Target, the DUF1149 domain-containing protein from an unclassified Lactobacillus: MHFRRQPIFVQAFHYDLSMRSPEDTTGIGVQLQKLYDDEIDQMGLKVPKGGSVMKVIIPFDFIPPQQNFDISGIMNQIVVIEGFDGKESELPEEAVKKLSRPIIELIETLTYEVTTLVLDKGINLNFVAKSEKAEDVDEVDDSESESE

Starting minibinder, 75 residues: NEFLEELRRRSERFFAQGSDYVFFYILRAARELARRLGVSPEEARRLVREFLRENGIFFVDFDDDDDILRRLFAR

A model of the two together, with the target as the first chain:
């Protein structure tokens, strides 16, 4: 199963001092939305036979351990999946982890950079390092642009 | 099952609208419903996980999705 990724879209990223309990946060989700022919054509994407296109939506709202700030927002990425044409619910967990990985890495990077500047101490979330390595780390990030 | 029926009913409009925020809404609604209906935390976690997966929604957790759901359904 191979992934061809469009650029990540950062809809929102927030760092806020928080008085909330961690119990009042939701964590990090992955919402997968399969796109269909009209949407795919409008994006100028080419899908191999037996492939599909997913919108990977990552909403997040969490307080890192032992911290008094929250990290919240939403990002998405359009991904062409080669070798899978089923429903979102039929994706194996390992594939869902691979699909979400670039956005999770961006959340980690932004959190580290912001806390480096604001707290004079970068906070490492270590989401990716704690999960098992993705099987396919050499995915081609190929942006097919018809809109020159 | 009253918990799942109510959760489906509350989330239906968000799914119909294609909302990017349905994850937040579902988790918040499920916590409230489990408390009101007296659903055990363990059963609520199981039901919510299955409901979310059926709708293409998953968690990002390095230890266990149960940690997030455990916090949400703590009484």
């Amino acid at each position: 199963m191979h992934f061809r990724r469009q650029p990540i879209f950062v809809q929102a990223f927030h760092y806020d001092l928080s008085m909330r309990s961690p119990e009042d946060t939701t964590g990090i989700g992955v919402q997968l939305q399969k796109l269909y022919d009209d949407e795919i054509d409008q994006m100028g994407l080419k899908v191999p036979k037996g492939g599909s296109v997913m919108k990977v939506i990552i909403p997040f709202d969490f307080i890192p351990p032992q911290q008094n700030f929250d990290i919240s927002g939403i990002m998405n990425q359009i991904v062409v999946i080669e070798g899978f044409d089923g429903k979102e619910s039929e994706l194996p967990e390992e594939a869902v982890k691979k699909l979400s990985r670039p956005i999770i890495e961006l959340i980690e990077t932004l959190t580290y950079e912001v806390t480096t500047l604001v707290l004079d101490k970068g906070i490492n979330l270590n989401f990716v390092a704690k999960s098992e390595k993705a099987e396919d780390v050499d995915e081609v990030d190929d942006s097919e642009s018809e809109s020159e | 099952n009253e918990f799942l029926e109510e959760l489906r009913r509350r989330s239906e409009r968000f799914f119909a609208q294609g909302s990017d925020y349905v994850f937040f809404y579902i988790l918040r609604a499920a916590r409230e419903l489990a408390r009101r209906l007296g659903v055990s935390p363990e059963e609520a976690r199981r039901l919510v996980r299955e409901f979310l997966r059926e709708n293409g929604i998953f968690f990002v957790d390095f230890d266990d999705d149960d940690d997030i759901l455990r916090r949400l359904f703590a009484r």

All structures here are models, and every effect on binding is a computed estimate that no experiment has tested.

The first variant is F59P, in the binder's strand, where Phe59 only grazes target Ile28. Relative to the starting design, F59P is predicted to strengthen the association, and it becomes the baseline. Pro59 lightly touches target Ile28 and Gly29. Binder Tyr21 gains contact with target Pro59, while binder Phe62 loses target Lys130. Proline may help by restraining the backbone where a large ring contributed little.

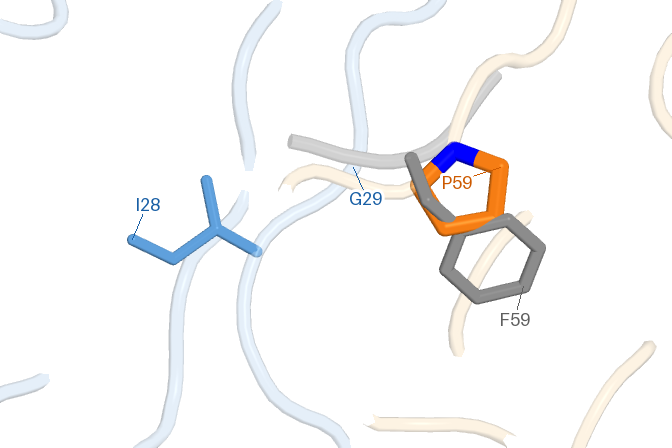
F59P beside target Ile28 and Gly29, with the old side chain gray, the new one orange and target residues blue. The close-ups each come from a single predicted structure, whose polar contacts are dashed; the description keeps to bonds found in a majority of the models.

I57E+D63Y changes strand residue Ile57, which rests against target Gln31, and loop residue Asp63, which touches target Asn126. Swapping in the pair is expected to leave a much weaker binder, so the baseline stays. Glu57 hydrogen-bonds to Gln31 and Tyr63 meets target Phe127, but binder Asp20 and Phe23 lose their backbone hydrogen bonds to Gln31, and Phe23 no longer lies against it. Disturbing that network may cost more than the new bond returns, though neither substitution is tested alone.

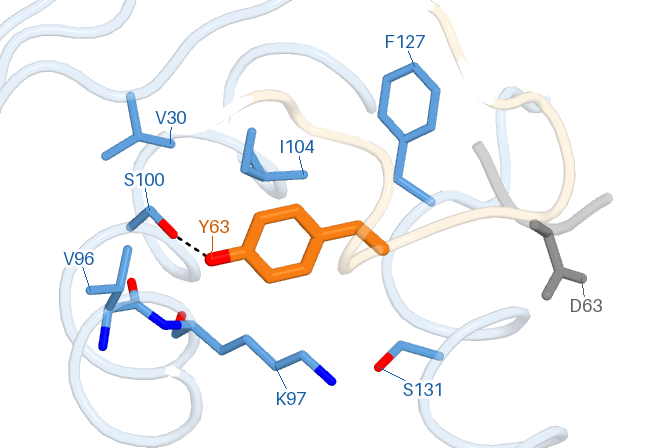
D63Y near target Val30, Ile104 and Phe127, with the old binder laid onto the new pose.

In F24Y+F58N, helix 2 residue Phe24 starts against target Thr26, Pro59, Phe60 and Asp61, while strand residue Phe58 contacts target Leu32 and Val96 and pairs its backbone with Val30. The variant is predicted to bind far less strongly than the baseline and is dropped. Tyr24 adds hydrogen bonds to the backbone of target Phe60 and Asp61. Asn58 keeps the strand pairing but loses Leu32, and binder Tyr21 leaves target Pro59. A small polar amide probably suits the Leu32 and Val96 patch poorly, although Tyr24 may share the blame.

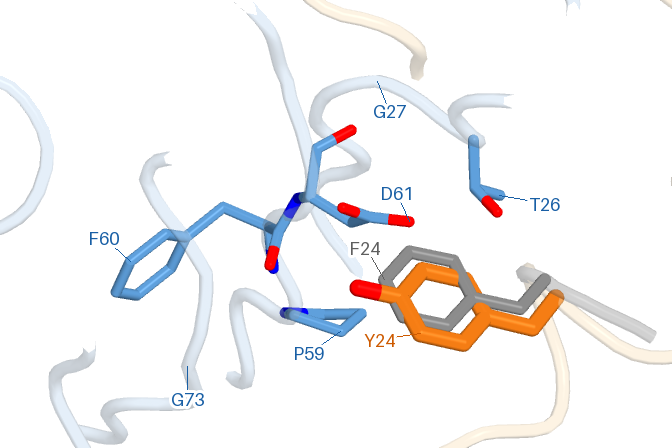
F24Y among target Thr26, Pro59, Phe60 and Asp61.

L72F lies in helix 4, where Leu72 just reaches target Glu23 and Thr25. If we introduce it, the model shows tighter binding, and it joins the baseline. Phe72 settles against target Thr25 and Thr26. The larger ring likely bridges a gap that leucine left open, covering the nonpolar parts of the threonines.

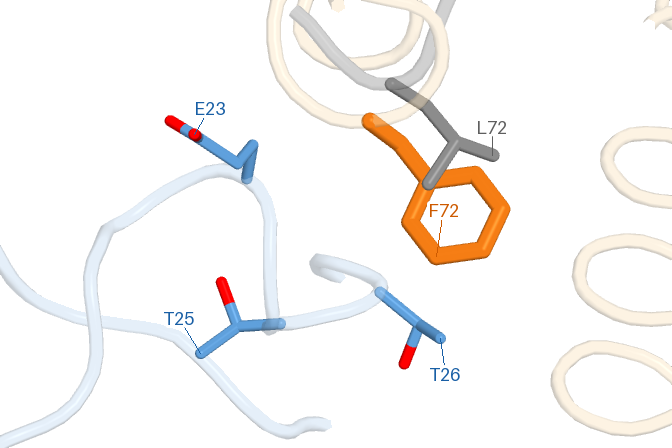
L72F beside target Glu23, Thr25 and Thr26.

F62N replaces a binder loop ring that leans on target Phe127. Judged against the baseline, it confers greatly diminished predicted binding and is set aside. The binder shifts on the target, leaving Asn62 faintly touching a different region, at Gln31, Leu32 and Glu88. In this background, the ring may be what holds the loop at Phe127.

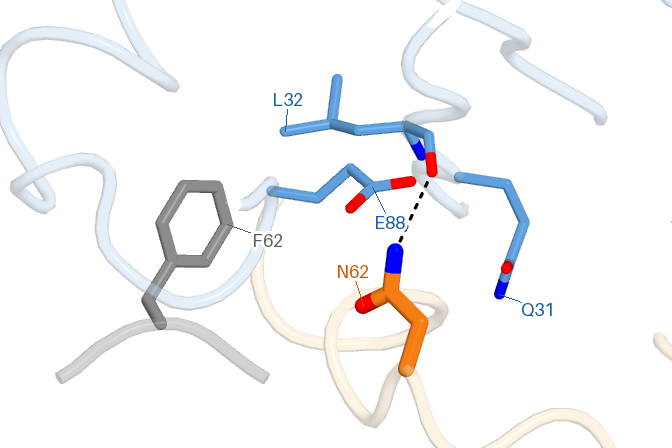
F62N near target Gln31, Leu32 and Glu88, with the old binder laid onto the new pose.

D64E lengthens a loop side chain that makes no consistent contact with the target. Edited this way, the binder is expected to bind about as strongly, and Asp64 is retained. Glu64 also finds no lasting partner, so keeping the same charge plausibly matters little. Elsewhere, binder Arg75 gains a salt bridge to target Glu23, and binder Arg53 loses its hydrogen bond to the backbone of target Leu91.

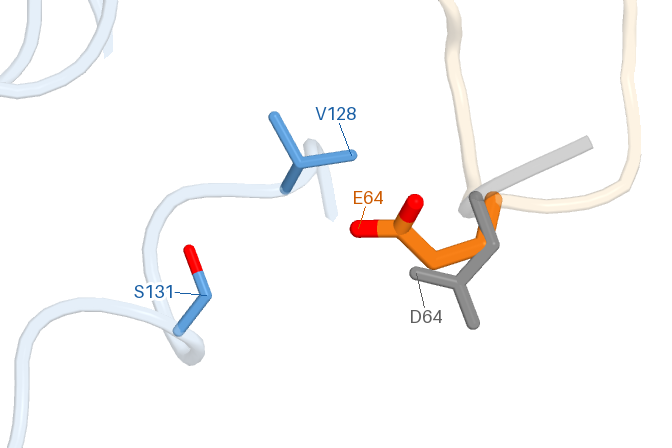
D64E with target Val128 and Ser131.

Y21R+R75Q alters loop residue Tyr21, which lies against target Pro59 and Ile74, and the terminal Arg75, which brushes target Glu23. Relative to the baseline, the pair strengthens the predicted association, and both substitutions are carried forward. Arg21 keeps Ile74 but gives up Pro59, Gln75 stays near Glu23, and binder Arg28 approaches the like-charged target Arg20. These contacts do not explain the gain, and neither substitution can be credited separately.

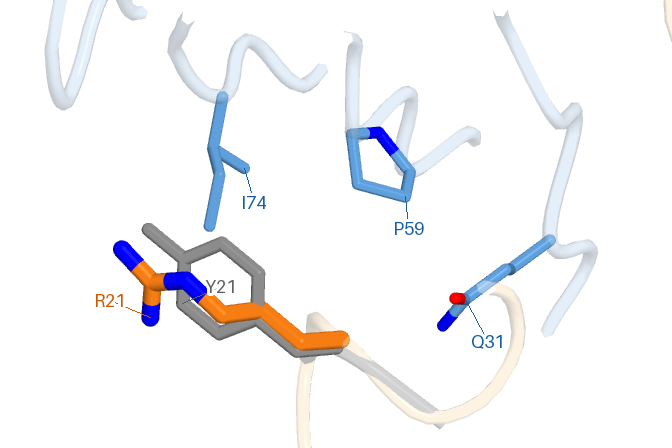
Y21R with target Gln31, Pro59 and Ile74.

F58W+F62W enlarges the binder rings that meet target Leu32 and Val96, and target Phe127, respectively. Swapping in both tryptophans is predicted to leave a far weaker binder, and the baseline is unchanged. The model cannot place this variant reliably, so there are no new contacts to interpret. One or both indoles may be too bulky for sites that accommodate phenylalanine.

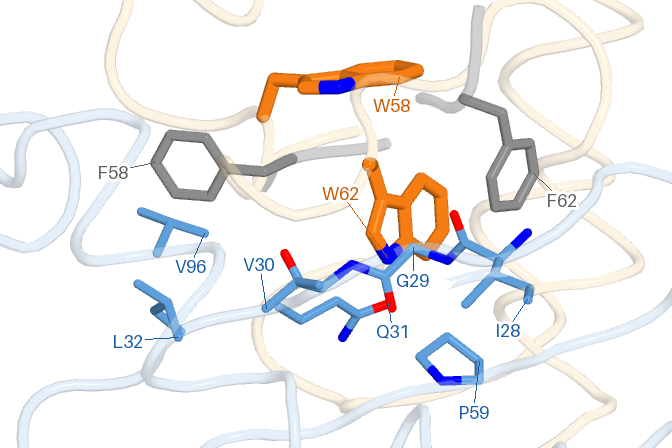
F58W+F62W laid onto the earlier design's pose, near target Val30, Leu32 and Val96.

F62N+D66K+I68F changes binder Phe62, on target Phe127; loop residue Asp66, which has no regular partner; and helix 4 residue Ile68, against target Gly27. This variant is computed to bind more strongly and becomes the baseline. Phe68 spans target Gly27, Ile28, Phe62 and Phe127, Lys66 lies along target Asn126 and Phe127, and Asn62 touches target Lys130. The close approach of binder Arg28 to target Arg20 also disappears. F62N alone was strongly unfavorable, so Phe68 and Lys66 probably take over the job of covering Phe127. The gain belongs to the combination.

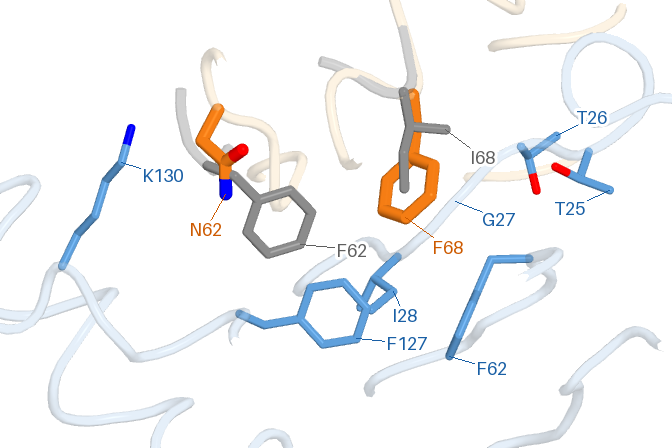
I68F and F62N with target Gly27, Ile28, Phe62, Phe127 and Lys130.

F23L+R28H+K66F involves helix 2 residue Phe23, nestled among target Thr26, Ile28, Gly29, Gln31 and Pro59; Arg28, which skims target Thr26 and Asp61; and Lys66, on target Asn126 and Phe127. If we introduce all three, the prediction is much looser binding, so none is kept. No dependable pose emerges. Shrinking the well-surrounded Phe23 is a plausible cause, but it cannot be separated from the other substitutions.

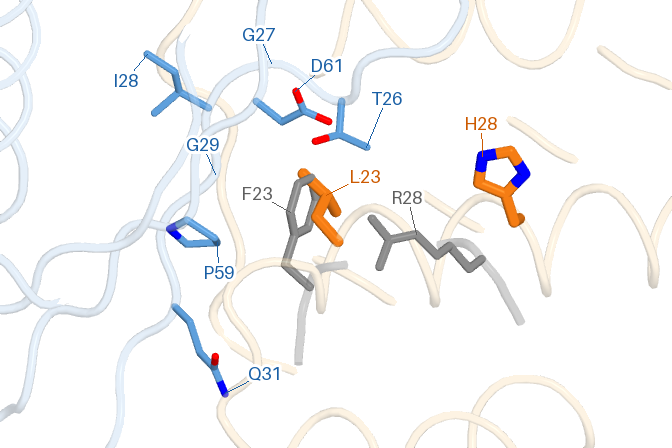
F23L and R28H with target Thr26, Ile28, Gln31, Pro59 and Asp61.

D65P+K66D changes loop residue Asp65, in faint contact with target Pro65, along with Lys66 at target Asn126 and Phe127. Judged against the baseline, the pair confers sharply diminished modeled binding and is discarded. Neither new residue holds on to the target. Binder Phe68 loses target Phe62, Phe23 loses target Thr26, and Ser19 loses its backbone bond to target Gln31. Binder Arg28 now reaches target Asp24 and Thr26, but also nears target Arg20. A short, acidic aspartate probably cannot replace lysine's long nonpolar stem against Phe127.

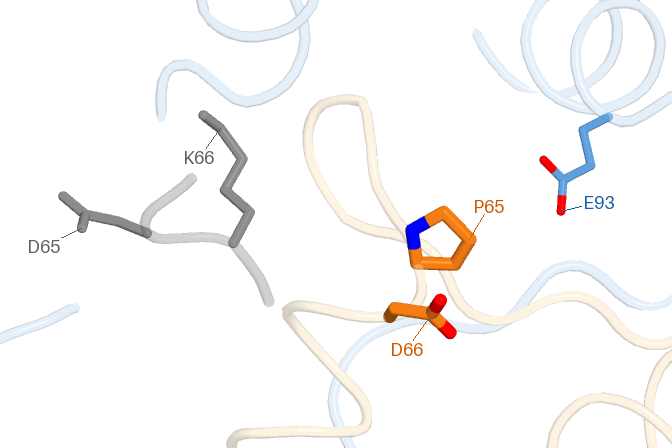
K66D and D65P with target Glu93, the old binder laid onto the new pose.

V22Y sits in helix 2, where Val22 hydrogen-bonds through its backbone to target Gln31. With this substitution, the binder is expected to bind less strongly, and Val22 stays. Tyr22 keeps the bond and adds its ring against Gln31, but binder Ser19 loses its own bond there and binder Arg28 moves toward target Arg20. The ring may crowd the backbone that surrounds Gln31.

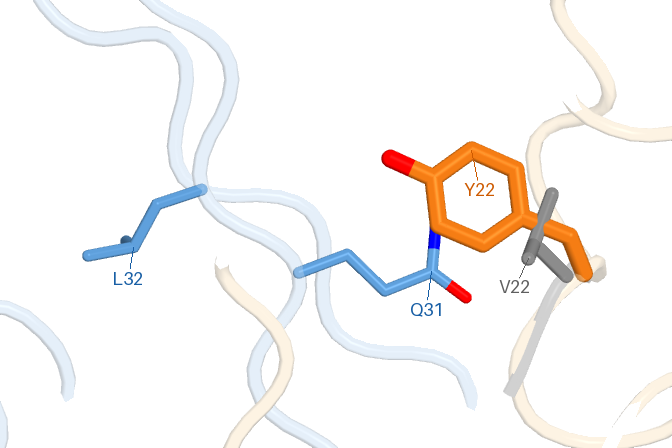
V22Y beside target Gln31 and Leu32.

V22S+Y25E+D65P revisits Val22 at target Gln31 and Asp65 near target Pro65, and adds helix 2 residue Tyr25, which has no persistent target contact. Relative to the baseline, the set leaves the predicted association essentially unaltered and is not adopted. Ser22 preserves the backbone bond, while Glu25 and Pro65 stay clear of the target. Position 22 therefore seems to work through its backbone and to accept a small side chain. The tolerance of D65P here also points to K66D as the likelier liability in the earlier pair.

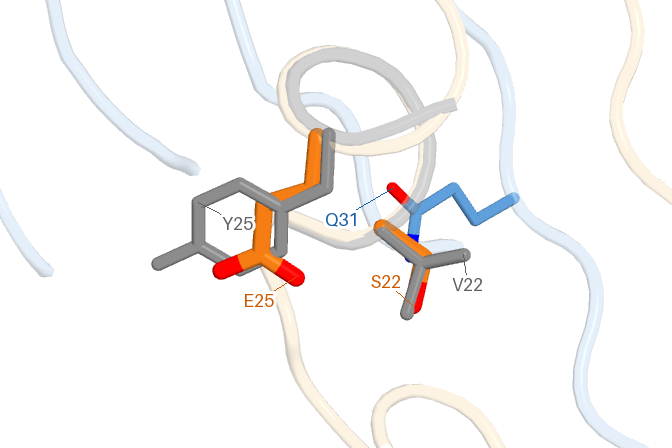
V22S and Y25E with target Gln31.

F24T+K66V shortens Phe24, which covers target Thr26, Pro59, Phe60 and Asp61, and Lys66, which reaches target Asn126 and Phe127. Swapping these in is predicted to leave a weaker binder, so the baseline holds. Thr24 retains only Thr26, and Val66 merely brushes target Phe127 and Lys130. Both short, branched side chains appear to lack the necessary reach, though their separate costs are unknown.

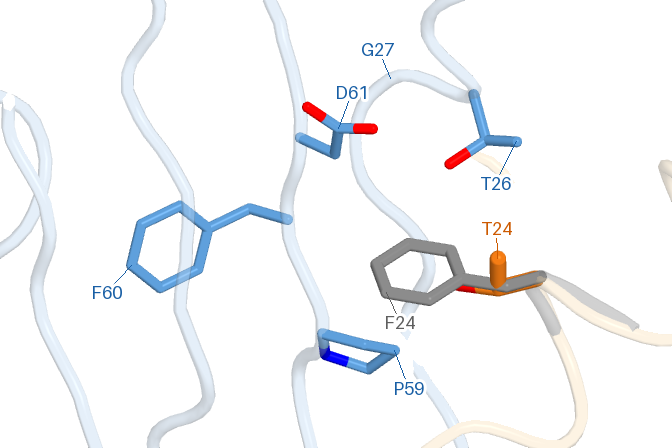
F24T with target Thr26, Pro59, Phe60 and Asp61.

E5A+Y25E changes Glu5 in helix 1 and Tyr25 in helix 2, neither of which regularly meets the target. The variant is computed to bind about as strongly as the baseline and is not carried forward. The new residues also stay off the interface, which likely explains the tolerance. Binder Ser19 loses its bond to target Gln31 here too, so that loss alone probably does not account for the V22Y result.

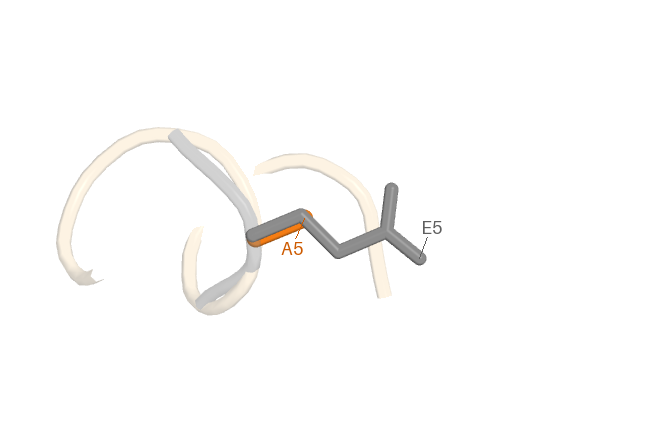
E5A, with no target residue close enough to be drawn.

D64M replaces a loop aspartate that now grazes target Lys130. If we introduce it, the model shows looser binding, and Asp64 remains. Met64 makes extensive contact with target Phe62, Pro64, Pro65, Leu125 and Phe127, but binder Phe68 loses Phe127. Methionine may compete with Phe68 for the same hydrophobic patch, so its added contacts come at the expense of a more useful one.

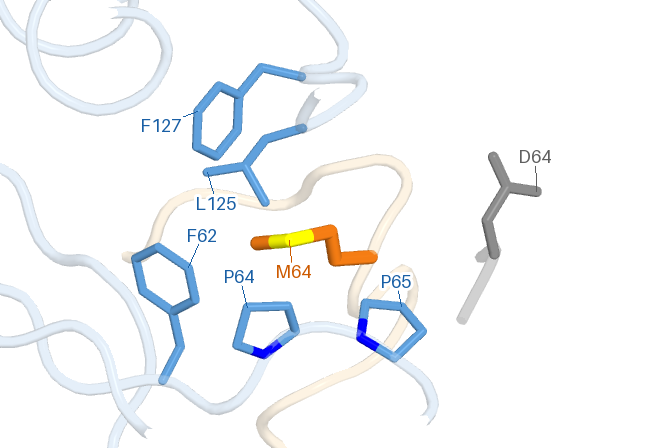
D64M among target Phe62, Pro64, Pro65, Leu125 and Phe127, with the old binder laid onto the new pose.

The best design overall carries Y21R+F59P+F62N+D66K+I68F+L72F+R75Q. It is predicted to bind far better than the starting design, with a confidently modeled interface.

Final sequence: NEFLEELRRRSERFFAQGSDRVFFYILRAARELARRLGVSPEEARRLVREFLRENGIFPVDNDDDKDFLRRFFAQ

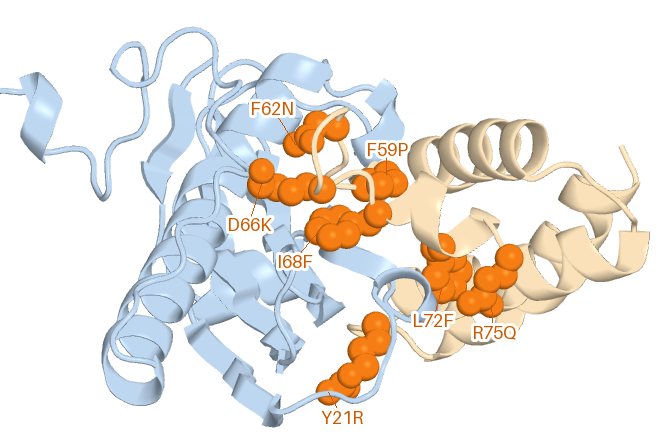
The final complex, with the target pale blue, the binder pale orange and side chains that differ from the start as orange spheres.

The predictions favor a binder that pairs with the target's strand from Ile28 to Leu32, through the backbone of binder Gly56, Phe58 and Val60. Target Gln31 is best left surrounded by the backbone of binder residues 19, 20, 22 and 23, with a small side chain at 22 and Ile57 alongside. Phenylalanine is the favored choice at binder positions 23 and 24, over target Thr26 and Pro59, and at 58, against target Leu32 and Val96, although these were only changed in combinations. Single substitutions support proline at 59 and phenylalanine at 72, the latter over target Thr25 and Thr26.

Target Phe127 appears to need nonpolar cover, from binder Phe62 or, in the best design, from Phe68 with the long side chain of Lys66. The models argue against removing that cover without replacing it, shortening residue 66, placing tyrosine at 22 or methionine at 64, and putting tryptophan at both 58 and 62. Binder positions 5, 25 and 65 look tolerant of change. An extra hydrogen bond or hydrophobic contact is no guarantee of better predicted binding when established contacts are lost along with it.